Q: The target is UPF0122 protein CA_C1753, from Clostridiaceae.

Target sequence: MEERIYLSMLLSTYGSLLTEKQVNVMRLYYDDDLSMPEIAELNNTTRQAIHDLIKRCHKMLLNYENKLKLVEKYKRNEDIKKDIKDKLYILKDKIQDKDNVQLIDEIEKDINSFSI

Starting binder: SRQMELFEAFLEDFIRNFQEARRRGEDTDAVVRAGLAELKRLIRENGIDPQLAGLFKFKFYLAVQRLRAQ

Predicted starting complex, target first:
């Protein structure tokens, strides 16, 4: 289960480094949940050819992440954002001044708008 | 944005459903499967572009990892 989510995410992250055919087949398999025989029929080819293509693209996506670590970096940044938001929540609970509460809300909005 | 608000509502509901299933000793893997199916439907039905869809998939994946680590 998590493997399929992870591969779908890697495809979204690194899909521009694959050919259009590779991306199309991988999306049919991981995003549209088509079976390999169904994809083979759509592409007028064999199930084995589709299996080999998916297996190869799977390895390519994992290798891209191993070398570039974009998903790992995004995950680390999201952990930092969560830690900051948790601390802001605690601080907001202790502050009763409306101007300072509004400032905390603005900081929280800025953190939520920051996507890397 | 409207699409981000739609996703955040989806994610909040998913997290609640997962936590309730865990508290009741129910099949949390089934909740994750249902959540992924709903996310794919949300992306498809709202015409969400590939970059934003990637962000939604990433945030969903992270939420699942965090829930399972608890």
């Amino acid at each position: 289960m998590e493997e399929r989510i992870y591969l779908s995410m890697l495809l979204s992250t690194y899909g521009s480094l694959l050919t259009e055919k590779q991306v199309n087949v991988m999306r049919l398999y991981y995003d549209d949940d088509l079976s390999m025989p169904e994809i083979a029929e759509l592409n007028n080819t064999t199930r084995q050819a589709i299996h080999d293509l998916i297996k190869r693209c799977h390895k390519m996506l994992l290798n891209y992440e191993n070398k570039l670590k974009l998903v790992e970096k995004y995950k680390r940044n999201e952990d930092i954002k969560k830690d900051i938001k948790d601390k802001l929540y605690i601080l907001k609970d202790k502050i009763q001044d409306k101007d300072n509460v509004q400032l905390i809300d603005e900081i929280e909005k800025d953190i939520n708008s920051f996507s890397i | 944005s409207r699409q981000m608000e739609l996703f955040e509502a989806f994610l909040e509901d998913f997290i609640r459903n997962f936590q309730e299933a865990r508290r009741r000793g129910e099949d949390t893997d089934a909740v994750v499967r249902a959540g992924l199916a709903e996310l794919k439907r949300l992306i498809r039905e709202n015409g969400i572009d590939p970059q934003l869809a990637g962000l939604f998939k990433f945030k969903f994946y992270l939420a699942v990892q965090r829930l399972r680590a608890q």

A: All structures and binding effects described here are computed predictions, not laboratory measurements.

Q: The first candidate combines L36A and Y61H. The binder's L36, in helix 2, rests against target I5, while Y61, in helix 3, covers target I5, Y6 and M9. What happens?

A: Predicted binding is much weaker, and no reliable bound arrangement emerges. Both substitutions remove hydrophobic surface around target I5, a likely cause, though their effects cannot be separated.

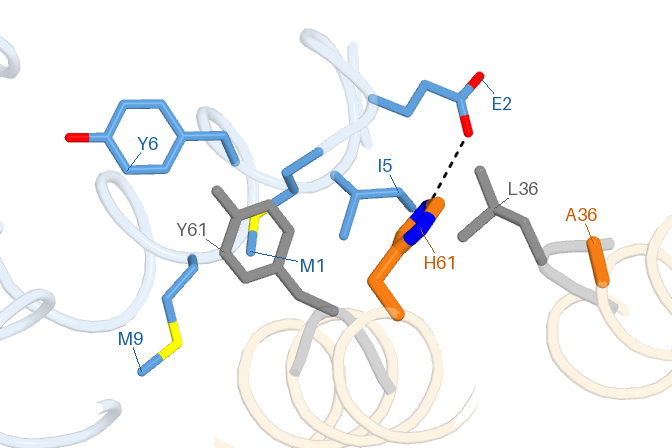
L36A and Y61H, with old side chains in gray, new ones in orange and target M1, E2, I5, Y6 and M9 in blue. Throughout, dashed lines are the polar contacts of just the one model drawn; a bond that most other predictions lack is treated as absent in the text.

Q: What about Y61I alone, at that same patch of target I5, Y6 and M9?

A: It ranks far worse than the starting design, again without a dependable pose. Isoleucine is hydrophobic, but probably too short and branched to cover what the ring does.

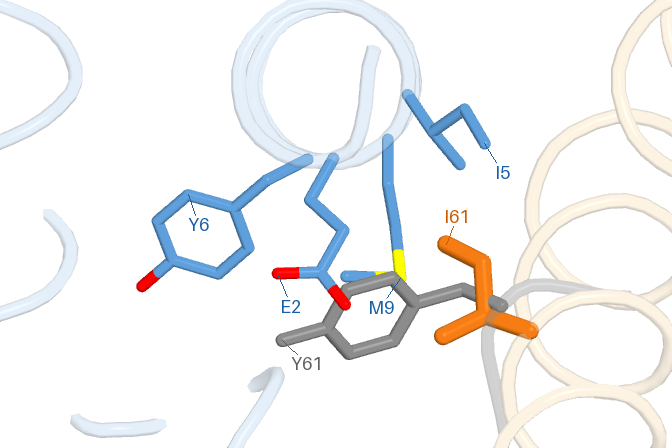
Y61I with target E2, I5, Y6 and M9.

Q: The binder's K57, in helix 3, hydrogen-bonds to target S8 and S12 and forms a salt bridge with D31. How does K57R fare?

A: It is predicted to impair binding, and the binder's placement becomes uncertain. The charge is preserved, so arginine's broader tip may fit poorly among these polar partners.

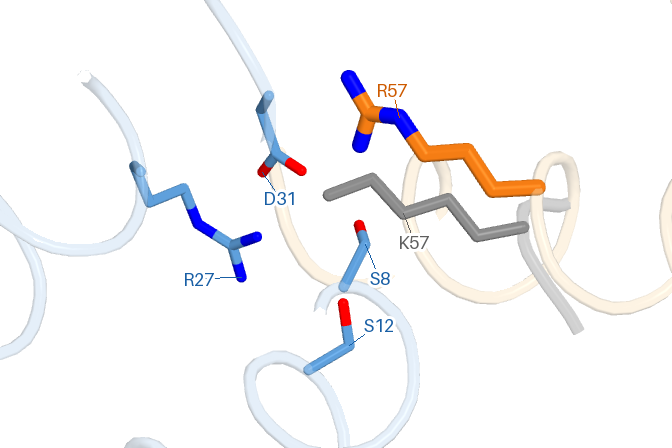
K57R with target S8, S12, R27 and D31.

Q: Next come Y61M and Q65E together. Y61 covers target I5, Y6 and M9, and Q65, also in helix 3, hydrogen-bonds to target K75.

A: The pair is expected to reduce affinity. E65 forms a salt bridge with K75, and M61 keeps I5 and M9 but misses Y6. The binder's V64 also loses target E2. Losing the ring may outweigh the new charge pair, but neither substitution is isolated.

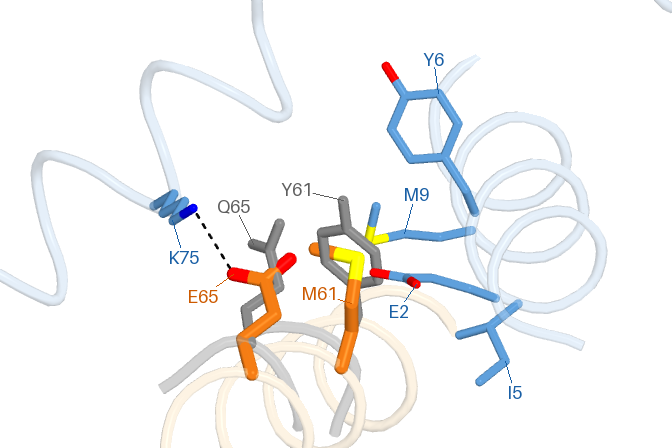
Y61M and Q65E with target E2, I5, Y6, M9 and K75.

Q: The binder's R44, in helix 2, only grazes target D31. What does R44E do?

A: Predicted binding is much weaker, with no trustworthy pose. So faint a contact does not explain that, but glutamate may be repelled by the acidic stretch of target D31, D32 and D33.

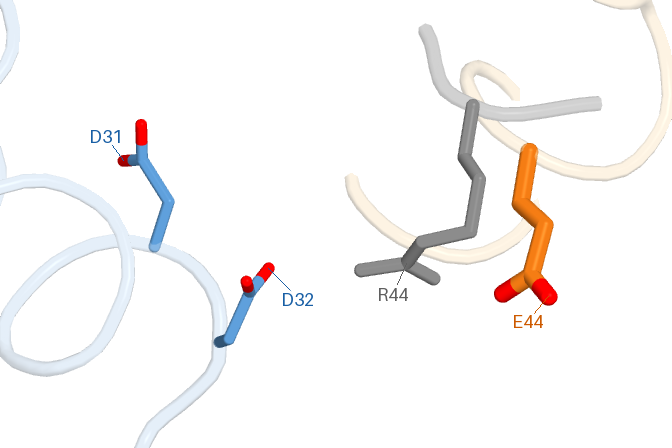
R44E with target D31 and D32.

Q: And K40E? A turn earlier in that helix, K40 hydrogen-bonds to the backbone of target Y30, leans on D31 and forms a salt bridge with D33.

A: This is predicted to diminish binding sharply, and the complex cannot be placed with confidence. The reversal probably turns attraction to those aspartates into repulsion.

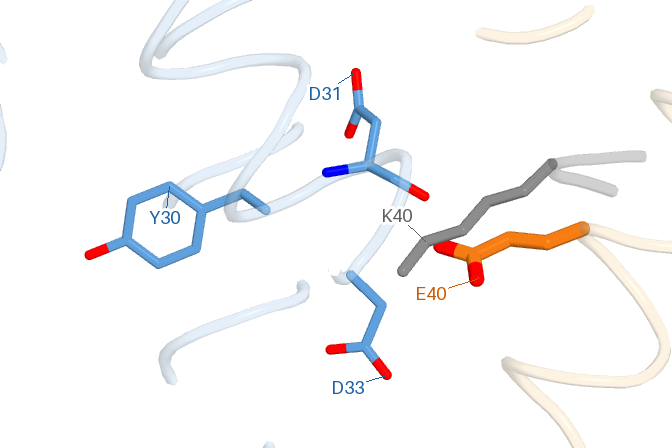
K40E with target Y30, D31 and D33.

Q: The binder's V64, in helix 3, lies against target E2. How does V64I compare?

A: It ranks better and becomes the best design so far. I64 still touches E2, while the binder's F58 loses target V71. The contacts do not explain the gain, though the extra carbon may give a snugger fit.

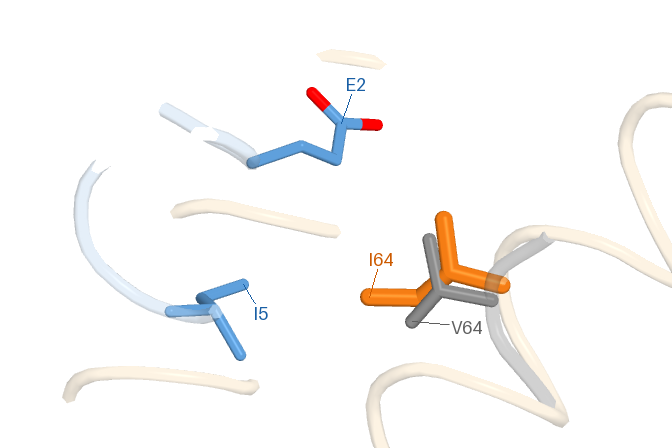
V64I with target E2 and I5.

Q: In that design, K59 in helix 3 only brushes target E78. What about K59Y?

A: Predicted binding is about the same, so lysine stays. Y59 lies against E78 and hydrogen-bonds to it, and the binder's F58 reaches target I116. These gains may just offset the loss of a positive charge near E78.

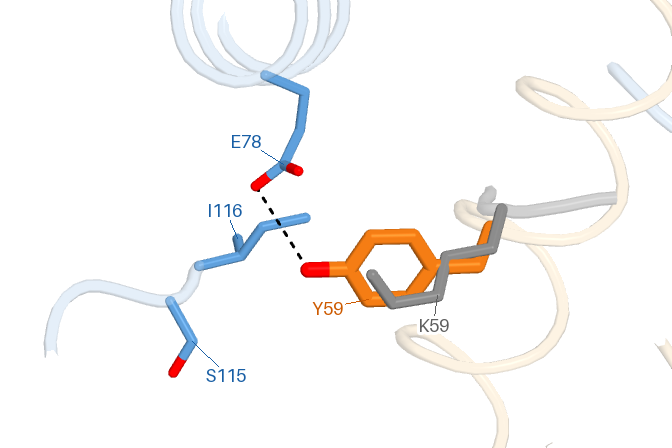
K59Y with target E78, S115 and I116.

Q: The binder's R33, in helix 2, touches target M1. Does R33E matter?

A: Expected affinity hardly moves, and the substitution is not kept. E33 also touches M1, suggesting that this contact does not depend on charge.

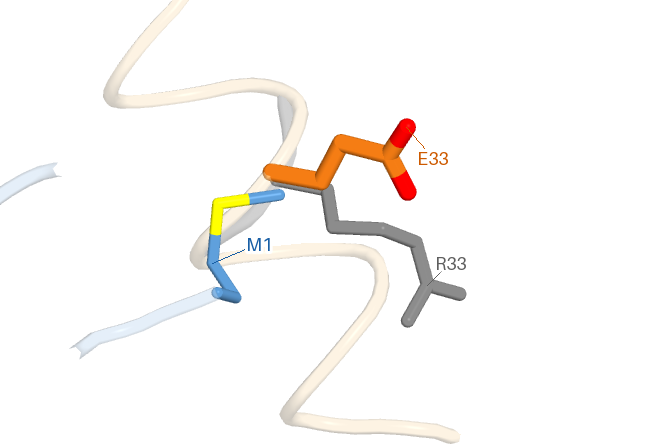
R33E with target M1.

Q: Q65 has only a marginal contact with target K75 in the best design so far. What follows from Q65P?

A: Predicted binding is weaker. P65 makes no lasting contact with the target, although the binder's F58 picks up I116. Proline lacks the backbone hydrogen that a helix needs, so it probably distorts helix 3.

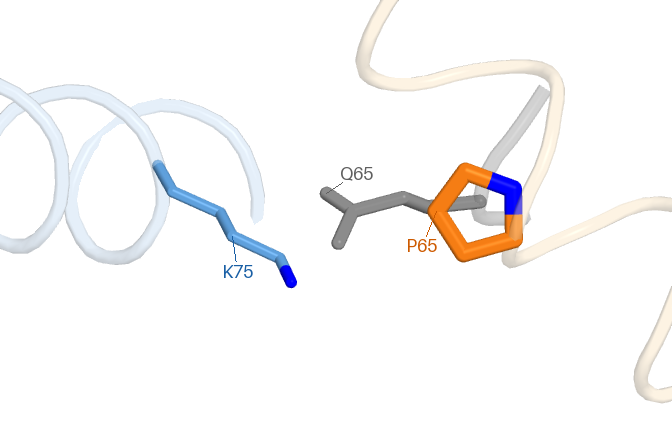
Q65P with target K75.

Q: Back in helix 2, L36 rests against target I5. What about L36W?

A: It is predicted to boost binding greatly, making this the best design so far, with I64 retained. W36 spans target M1, I5 and S8. The binder's K57 gains target M9 and Y61 gains E2, while K40 loses its hydrogen bond to Y30. The broad ring likely fills space that leucine leaves open.

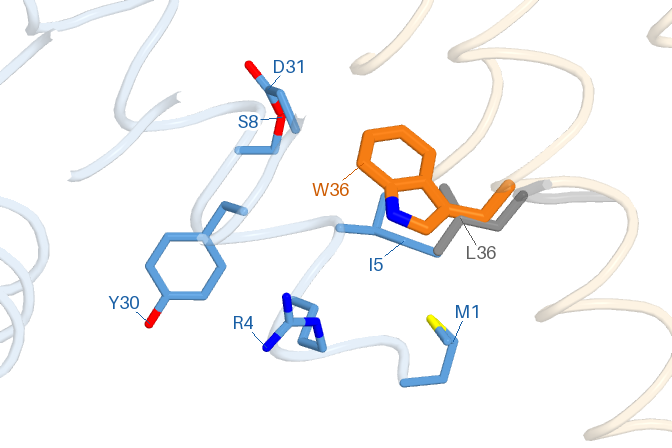
L36W with target M1, R4, I5, S8, Y30 and D31.

Q: K40 still leans on target D31 and pairs with D33. How does K40F do?

A: It ranks far worse. F40 touches target I5, S8 and D31, but the D33 salt bridge is gone. The binder's W36 and K57 lose their packing against S8, and F60 loses I5. New contacts from binder R44 to target D32 and from R66 to K82 do not compensate. The ring may crowd its neighbours, and together with K40E this suggests that the positive charge matters.

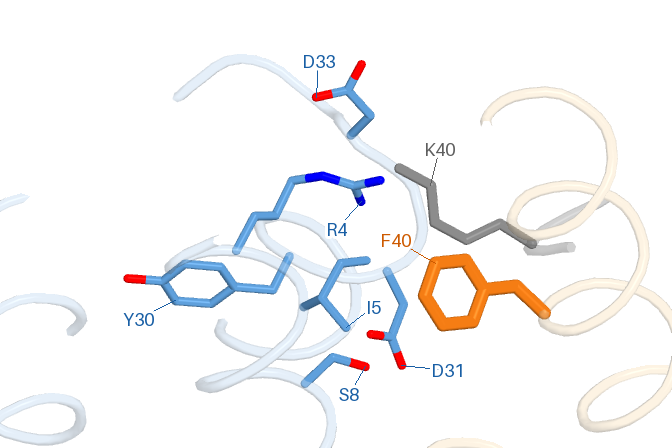
K40F with target R4, I5, S8, Y30, D31 and D33.

Q: Another candidate pairs R33H with I64K. R33 touches target M1, and I64 touches target E2.

A: Predicted binding is essentially unchanged, so neither is kept. H33 holds on to M1, and K64 contacts I5 and forms a salt bridge with E2. However, the binder's acidic D29 comes close to E2, K57 loses packing against S8 and M9, and Y61 loses E2. Gains and losses may cancel.

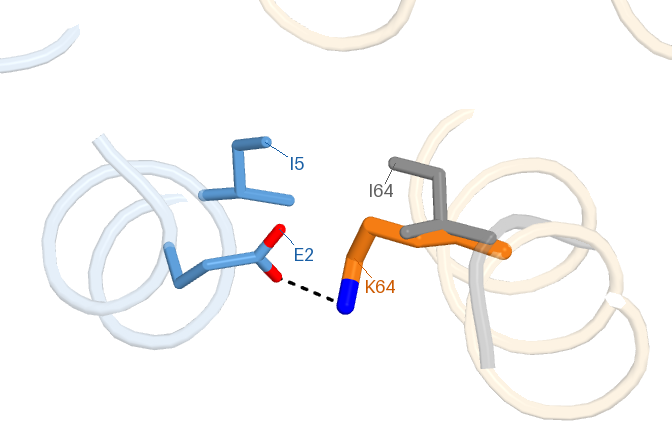
I64K with target E2 and I5.

Q: What about K59R, where the lysine still only skims target E78?

A: It ranks about level and is left out. R59 finds no steady partner on the target, so a positive charge here seems to contribute little.

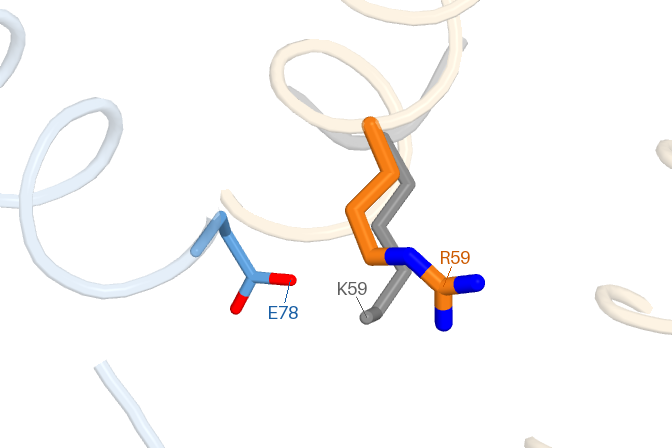
K59R with target E78.

Q: Now P50E comes with K59Y, both in helix 3. P50 has no persistent target contact, and K59 is barely in reach of target E78.

A: The combination is expected to enhance affinity, and both substitutions join I64 and W36 in the best design so far. E50 touches and hydrogen-bonds to target S12 and forms a salt bridge with R27. Y59 again lies against E78 and hydrogen-bonds to it. Its earlier neutral result points toward E50, but that candidate lacked W36 and P50E never appears alone, so the credit is uncertain.

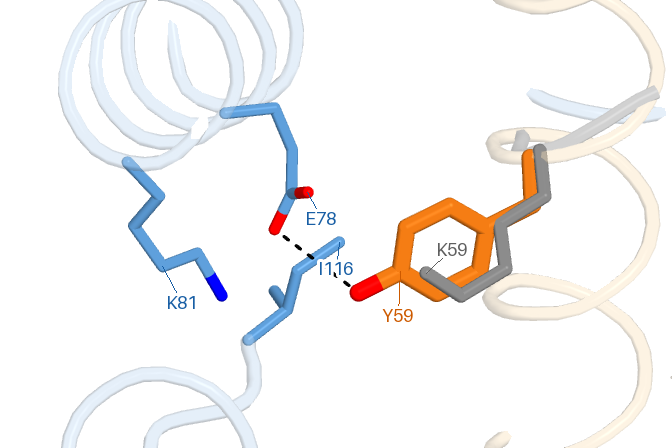
K59Y with target E78, K81 and I116.

Q: What about F58Y with R66A, both in helix 3? F58 nestles among target M9, V71, Y74, K75, E78 and I116. R66 hydrogen-bonds to the backbone of target E78 and pairs with D79.

A: They are predicted to impair binding severely. Y58 keeps only M9, V71 and K75, and A66 makes no stable contact. The binder's V32 gains target M1, and Q51 and L55 reach Y74, but L55 loses I116, E50 its packing on S12, and Y59 its hydrogen bond to E78. The added hydroxyl may fit the pocket poorly, or the missing arginine may loosen the helix's grip on the target, or both.

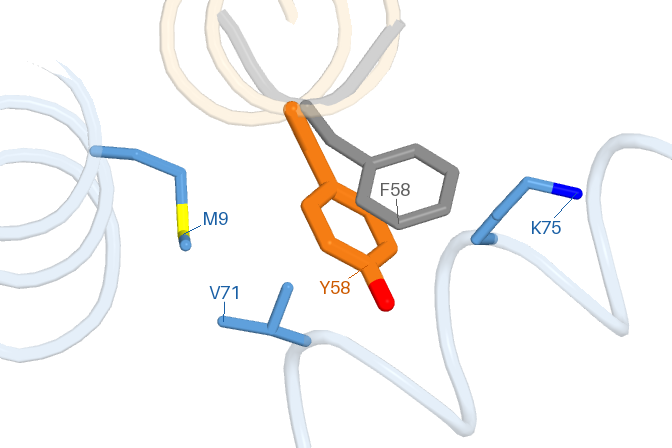
F58Y with target M9, V71 and K75, with the old binder laid onto the new pose.

Q: Which design is best overall?

A: The one carrying L36W, P50E, K59Y and V64I. It ranks far better than the start and has a confidently predicted interface.

Final binder: SRQMELFEAFLEDFIRNFQEARRRGEDTDAVVRAGWAELKRLIRENGIDEQLAGLFKFYFYLAIQRLRAQ

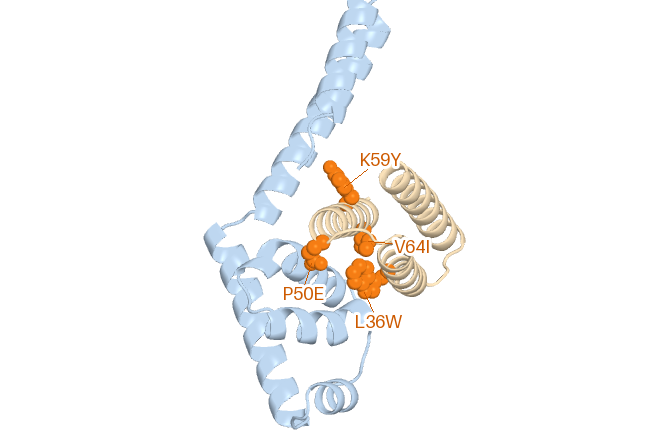
The whole final complex, with the target pale blue, the binder pale orange and side chains that differ from the start as orange spheres.

Q: What does this target want from a binder?

A: The predictions favor large aromatic side chains around target I5: tryptophan at binder position 36 and tyrosine at 61, alongside F60. Isoleucine suits position 64, beside target E2, which also pairs with binder R68.

They favor positive charge facing the target's D31 to D33 stretch, supplied by binder K40, R44 and K57, with lysine preferred over arginine at 57. Binder E50, toward target S12 and R27, and Y59, toward E78, are favored as a pair. Binder F58 in its pocket and R66 by target D79 seem worth keeping, though they are only changed together. Positions 33 and 59 appear tolerant.

The predictions argue against glutamate at binder positions 40 or 44, phenylalanine at 40, smaller replacements for Y61, and proline at 65 within helix 3.